Researcher: The target is the YdhG-like domain-containing protein from Furfurilactobacillus siliginis, possibly one domain of it, and the binder is a nanobody. Both are numbered straight along the chains shown.

Target: MKLADVVTTYIESFDEPVRSRLEAVRALVHQLVPDVTEKIGYQMPAFVDQGRNLIYIGGFKDHLGVFPGVVDDQFAEYRTGKGTLQFKNNVPLPMDVIAQVVKAKHSALLKK

Starting nanobody: EVQLVESGGGLVQAGGSLRLSCVASGITVSTSDLAWYRQPPGNERDWVATIIKEYLVYADSVKGRFTVSRDNAKNTLYLQMNSLEPEDTATYYCWDTNNRIWGQGTLVTVSS

This is the structural model for those sequences.
């Protein structure tokens, strides 16, 4: 993985379960988009594919956030009104949903 | 040095089953984030499945037909492929995200 130390430091600043959830999503993005790179943007991890922002992920007290979300109705259960997806700590982390989001964003970038 | 060696490919009839192996050296499969990809003839590599910690994530096209597993004693990642279709014809690769290493691939041909 092309890991950035600042992203590692960000993730390690959280308690469980958020720390492990952030680690799992970080690893998933790298598996789905092998050439992805990392930075910090808006004080949270951003994943960059070919110079363009793919997604951001953030840890919060009671959830993990994925930014920007998608408008597709298949993600409506997790969507907030501002295009953010929230994955609450007290529900199993739906990695298959997050994978679908990452794939949708990646495909959109490939089409340019 | 990290090496991944795929095997188990071959010719199989539609509806058949096949199990692929990815034998690793230089890493420990039980604690590694690993993926299966495939490259159909004349096409780009497509993501197939991912294993991260306890999370198993599958591409929509293979859900319910393919299963990923580990054998820690043999340091091996498996892909069990059931209900094979001609569209599953591809060279299959395992991918180590952390080290950015591909295996050499194993060819699967599904005849109608």
């Amino acid at each position: 993985m092309k890991l950035a130390d600042v992203v590692t430091t960000y993730i390690e600043s959280f308690d469980e379960p958020v720390r492990s959830r952030l680690e799992a999503v970080r690893a998933l993005v790298h598996q789905l988009v092998p050439d992805v790179t990392e930075k910090i943007g808006y004080q949270m991890p951003a994943f960059v594919d070919q110079g363009r922002n793919l997604i951001y992920i953030g840890g919060f007290k009671d959830h993990l956030g994925v930014f920007p979300g998608v408008v597709d109705d298949q993600f409506a259960e997790y969507r907030t009104g501002k295009g953010t997806l929230q994955f609450k700590n007290n529900v199993p982390l739906p990695m298959d949903v997050i994978a679908q989001v990452v794939k949708a964003k990646h495909s959109a970038l490939l089409k340019k | 040095e990290v090496q991944l060696v795929e095997s188990g490919g071959g010719l199989v009839q539609a509806g058949g089953s096949l199990r692929l192996s990815c034998v690793a050296s230089g890493i420990t499969v039980s604690t590694s984030d690993l993926a299966w990809y495939r490259q159909p003839p004349g096409n780009e590599r497509d993501w197939v499945a991912t294993i991260i910690k306890e999370y198993l994530v599958y591409a929509d096209s293979v859900k319910g037909r393919f299963t990923v597993s580990r054998d820690n004693a043999k340091n091996t990642l498996y892909l069990q492929m059931n209900s094979l279709e001609p569209e599953d014809t591809a060279t299959y690769y395992c991918w180590d995200t952390n080290n950015r290493i591909w295996g050499q691939g194993t060819l699967v041909t599904v005849s109608s």

How does the starting design sit?

Modeller: No nanobody discussed here has been made or tested; structures and outcomes alike are computed, so every binding effect is a prediction. In the starting model, the binder covers a target helix running from S20 to L32, the loop after it (V33 to V36), and part of a second helix around M95 and D96. Target Q31 is the hub: D33, L34, A35, Y37, T50, I52 and T97 of the binder all touch it. I52 also lies against A24, A27 and L28, while Y55 reaches A24, L93 and M95. K53 forms a salt bridge with E23, and W95 rests on P34.

Researcher: Start with N99D in CDR3. What does N99 do?

Modeller: N99 has no lasting contact with the target. The replacement adds a negative charge, and predicted affinity stays level, so the reference is unchanged. D99 makes no steady contact either, which probably explains the indifference.

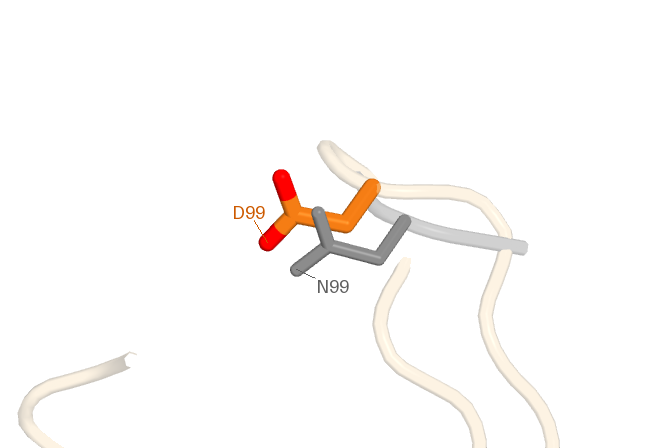
N99D, with the old side chain in gray and the new one in orange; no target residue (blue) is close enough to be drawn. Throughout, dashed lines are the polar contacts of just the one model drawn; the text counts only contacts that most of the models share.

Researcher: Next, Y55L in CDR2, an aromatic ring exchanged for a smaller greasy side chain?

Modeller: Y55 lies against target residues A24, L93 and M95. The variant falls far behind in the prediction, and Y55 stays. L55 keeps only M95; elsewhere, I52 loses A24 and K53 loses its salt bridge with E23. Leucine is greasy too, so the likely problem is the lost size and aromatic surface.

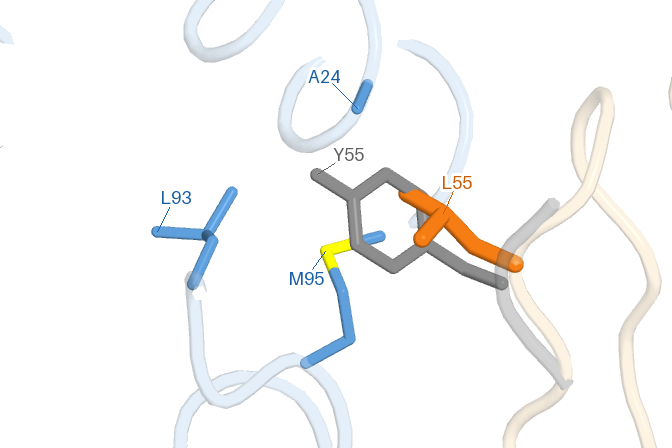
Y55L beside target residues A24, L93 and M95.

Researcher: What about R100K in CDR3, which keeps the positive charge?

Modeller: R100's side chain hydrogen-bonds to the backbone of target P34. With lysine there, the score barely distinguishes the variant from the reference, which is retained. K100 keeps that bond and adds one to H30. The similar chemistry of the two side chains plausibly accounts for the tie.

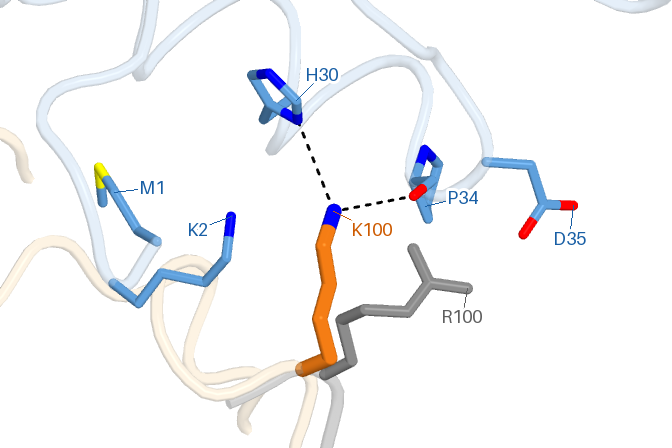
R100K near target residues H30, P34 and D35.

Researcher: And K53P, in CDR2?

Modeller: K53 holds target E23 through a salt bridge, and proline carries no charge to replace it. The variant is inferior by the score, so lysine remains. P53 has no steady contact with the target; losing the charge pair is the likely cost.

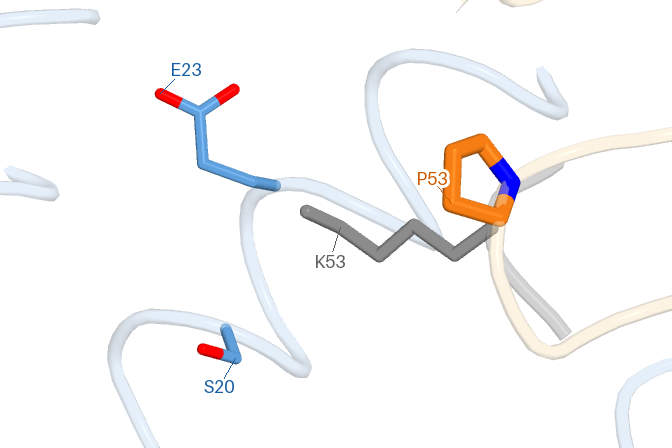
K53P near target residues S20 and E23.

Researcher: I52V is a gentler change, trimming a greasy side chain slightly. Does it matter?

Modeller: I52 nestles among A24, A27, L28 and Q31 of the target. No meaningful change in affinity is predicted, and the reference keeps its isoleucine. V52 still touches A24 and A27, trades L28 and Q31 for M95, and the neighbouring I51 gains a backbone hydrogen bond to Q31. Valine presumably works because it is also greasy and nearly as large.

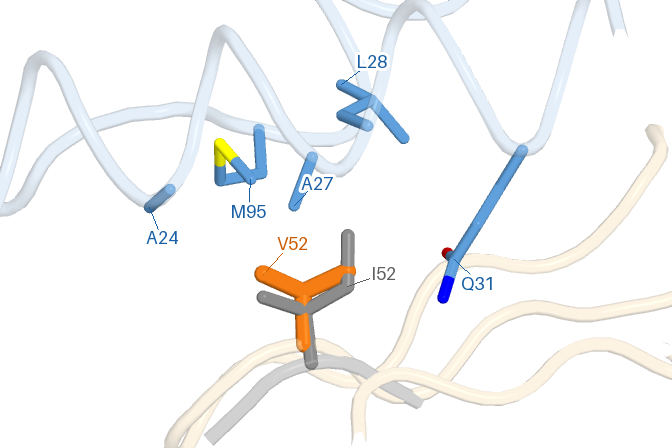
I52V among target residues A24, A27, L28, Q31 and M95.

Researcher: Then D33I, in CDR1, putting a greasy side chain where a charged one was?

Modeller: D33 lies against target A27, and its backbone hydrogen-bonds to Q31. The replacement is expected to hurt badly, so D33 stays. The model finds no trustworthy placement for this variant, leaving no new contacts to read. Swapping an acid for a greasy side chain is a drastic change in polarity, but the known contacts don't show why the drop is so large.

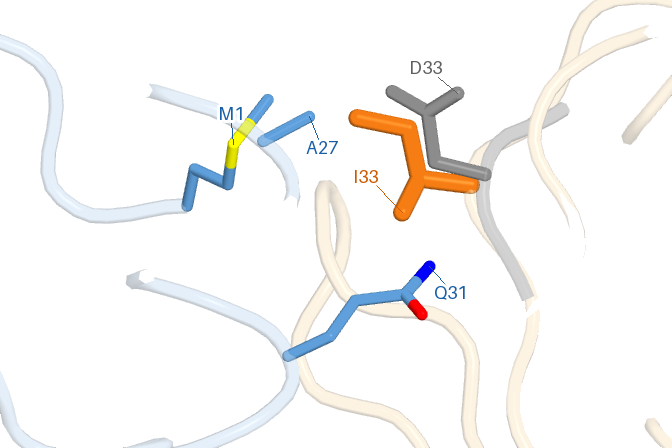
D33I laid onto the earlier design's pose, near target residues A27 and Q31.

Researcher: How about T97D in CDR3?

Modeller: T97 touches target H30 and Q31 and also hydrogen-bonds to Q31. Predicted affinity decreases sharply with aspartate, and threonine is kept. Here too the model can't settle on a reliable pose. A likely reason is that a full negative charge suits this close-packed spot poorly.

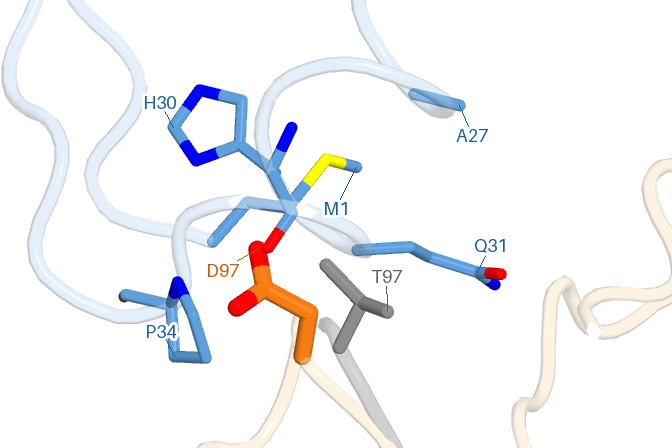
T97D laid onto the earlier design's pose, near target residues H30, Q31 and P34.

Researcher: Back to position 100, now with R100L, which removes the charge altogether?

Modeller: At stake is the arginine's hydrogen bond to the backbone of P34. Even so, the variant finishes roughly even with the reference, which carries on unchanged. L100 has no steady contact with the target, so that hydrogen bond seems to add little to the predicted affinity.

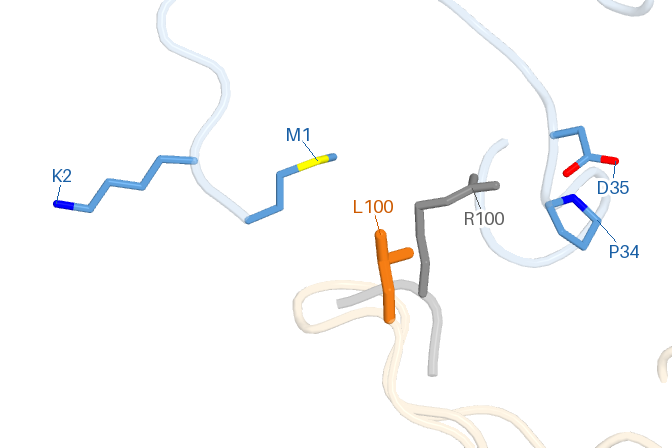
R100L near target residues P34 and D35.

Researcher: And I52R, a long charged side chain in the middle of CDR2?

Modeller: The isoleucine sits against A24, A27, L28 and Q31, a mostly greasy patch of the target. By the score the variant is far inferior, and I52 stays. No dependable pose emerges. Burying a positive charge against greasy neighbours is the probable difficulty.

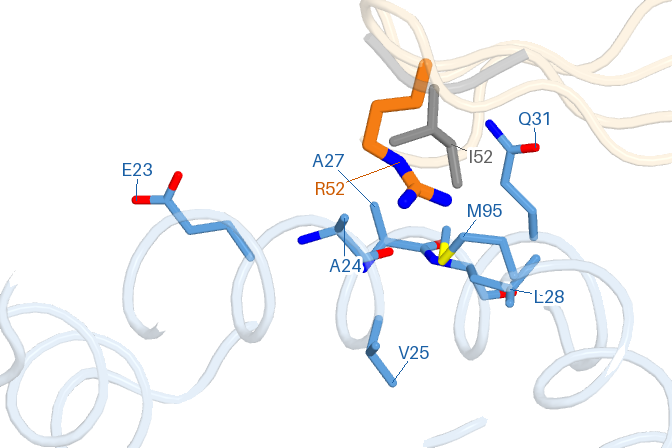
I52R laid onto the earlier design's pose, near target residues A24, A27, L28 and M95.

Researcher: Next door but three, L56R. What does L56 contribute?

Modeller: L56, also in CDR2, has no steady contact with the target. The variant comes out ahead in the prediction, so L56R is carried forward into the reference. Yet R56 shows no steady contact either, so the contacts don't explain the gain.

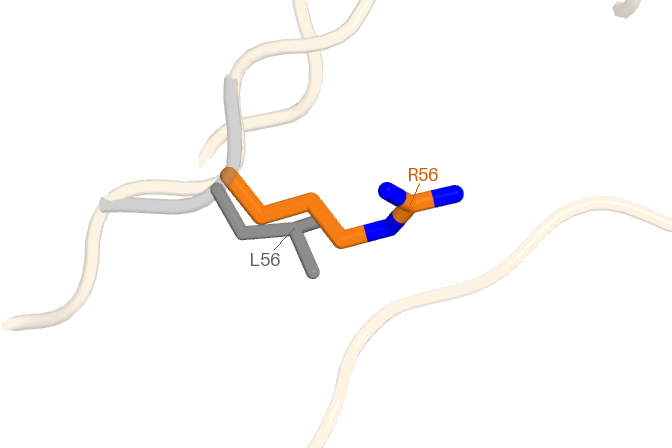
L56R, with no target residue close enough to be drawn.

Researcher: With R56 in place, what does T97S do?

Modeller: T97 rests on target H30 and Q31 in this reference. Serine is slightly smaller and keeps the hydroxyl. The replacement is expected to help, and S97 joins R56 in the reference. S97 still lies against H30 and Q31, while W102 now reaches P34. The smaller side chain may allow a better fit, though that is only an inference.

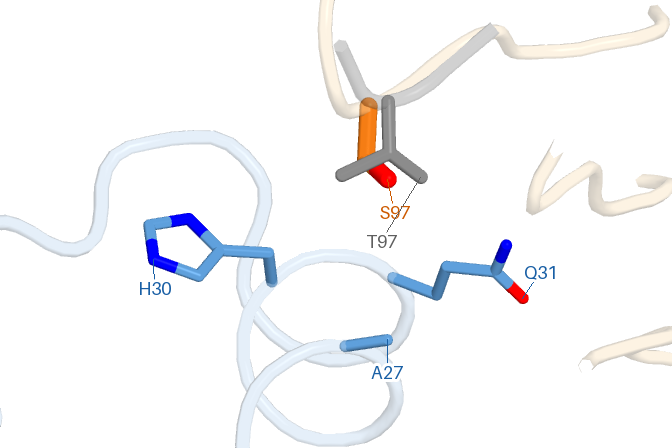
T97S near target residues A27, H30 and Q31.

Researcher: Does R100K behave differently in this new background?

Modeller: R100 now hydrogen-bonds to H30 and to the backbone of P34 and V36. Once more the prediction shows no real difference, and arginine remains. K100 keeps the bonds to H30 and P34 but not the one to V36, which suggests that this extra bond matters little.

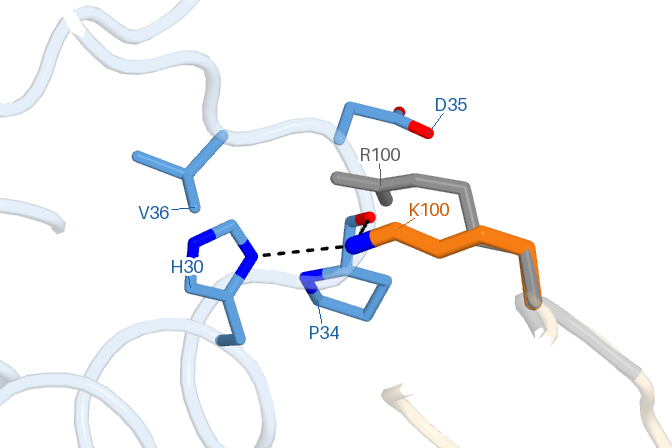
R100K near target residues H30, P34, D35 and V36.

Researcher: And K53T, a second look at the lysine position?

Modeller: The salt bridge between K53 and target E23 is still there. Threonine is polar but uncharged and shorter. The variant trails far behind in the prediction, and K53 is kept. No reliable pose is found, so its contacts are unknown; as with proline, the missing positive charge is the likeliest culprit.

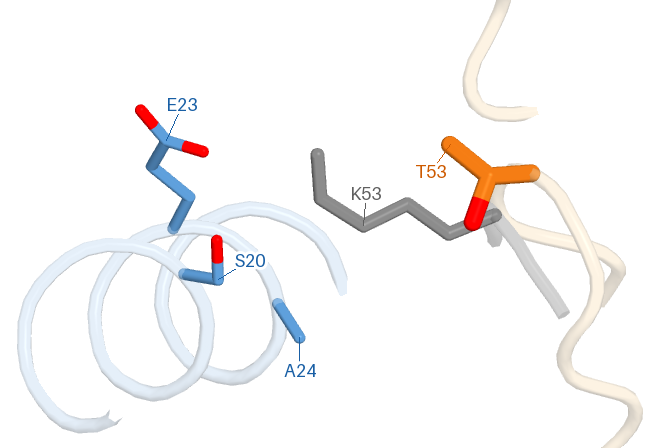
K53T laid onto the earlier design's pose, near target residues S20, E23 and A24.

Researcher: Turning to CDR1, what about A35H?

Modeller: A35 is a small side chain resting on target Q31. Predicted affinity drops steeply with histidine, so alanine stays. The model gives no pose worth trusting. Histidine's much greater bulk is the probable obstacle.

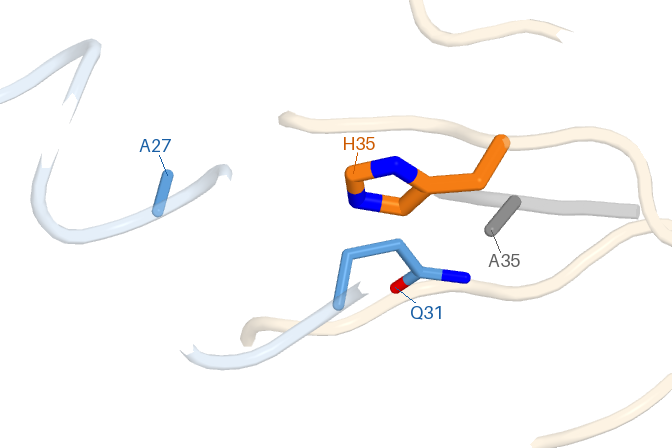
A35H near target residues A27 and Q31.

Researcher: And in the other direction, A35G?

Modeller: This removes the methyl group that touches Q31. The variant is superior by the score, and G35 enters the reference alongside R56 and S97. G35 now makes a backbone hydrogen bond to Q31, W95 bonds to Q31 through both its backbone and its side chain, and S97 hydrogen-bonds to it as well. In exchange, L34 gives up its backbone bond to Q31, and I52 lets go of A24 and Q31. The extra room probably lets the binder gather more closely around Q31.

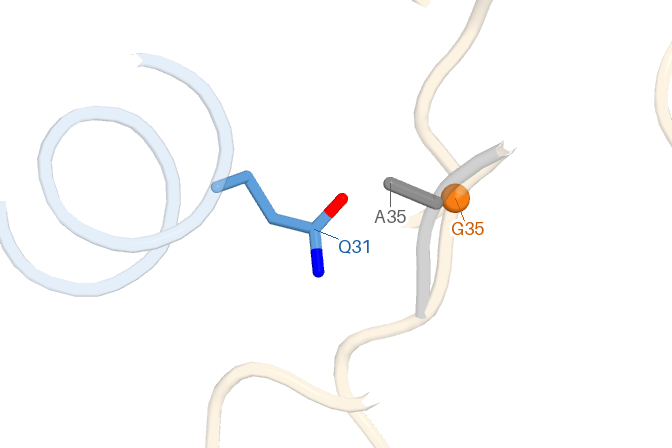
A35G beside target residue Q31.

Researcher: Does G35S, with a small hydroxyl at that position, do anything more?

Modeller: G35 offers only its backbone hydrogen bond to Q31. The variant comes out behind in the prediction, and glycine stays. S35 does bond to Q31 through its side chain, and new contacts appear elsewhere: W47 with A99, V57 with L28, and K63 with D96. But T50 and W95 lose their hydrogen bonds to Q31. Even a small added side chain seems to disturb that cluster.

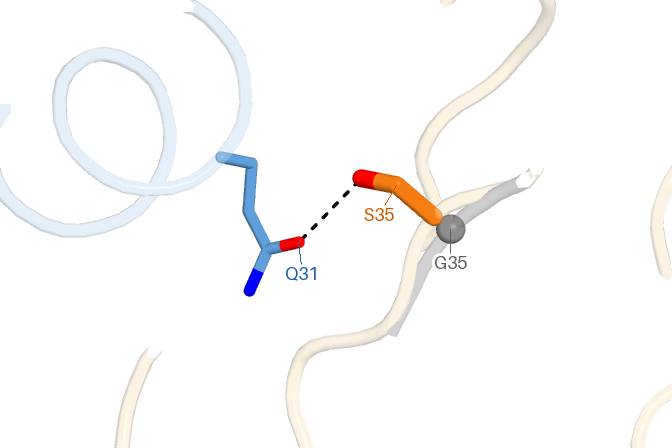
G35S beside target residue Q31.

Researcher: So which design stands best overall?

Modeller: The starting nanobody with L56R, T97S and A35G together, predicted to bind far better than the start.

Final nanobody: EVQLVESGGGLVQAGGSLRLSCVASGITVSTSDLGWYRQPPGNERDWVATIIKEYRVYADSVKGRFTVSRDNAKNTLYLQMNSLEPEDTATYYCWDSNNRIWGQGTLVTVSS

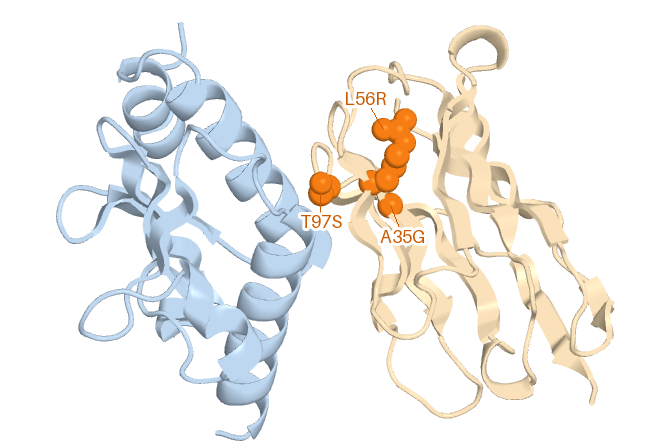
The whole final complex, target in pale blue and binder in pale orange, with the changed side chains as orange spheres.

Researcher: What does this target want from a binder?

Modeller: The predictions favor a tight polar cluster around Q31, flanked by greasy and aromatic contacts. At position 35, keep the side chain minimal: glycine beats alanine and serine, and histidine does badly. At 97, a small hydroxyl side chain suits H30 and Q31, serine better than threonine; avoid aspartate.

Position 52 needs a medium-sized greasy side chain against the helix, isoleucine or valine, not arginine. Position 55 favors tyrosine over leucine, to span A24, L93 and M95. Position 53 favors lysine facing E23, since both uncharged replacements lose. Keep D33 rather than isoleucine, though the reason is unclear.

Position 100 is tolerant: arginine, lysine and leucine score alike, despite their different contacts. N99D is neutral too. Arginine at 56 is favored without a visible contact to explain it, so treat that as an observation, not a rule. W95 and Y37 also touch Q31 in the final model, but neither was varied, so their importance remains untested even in prediction.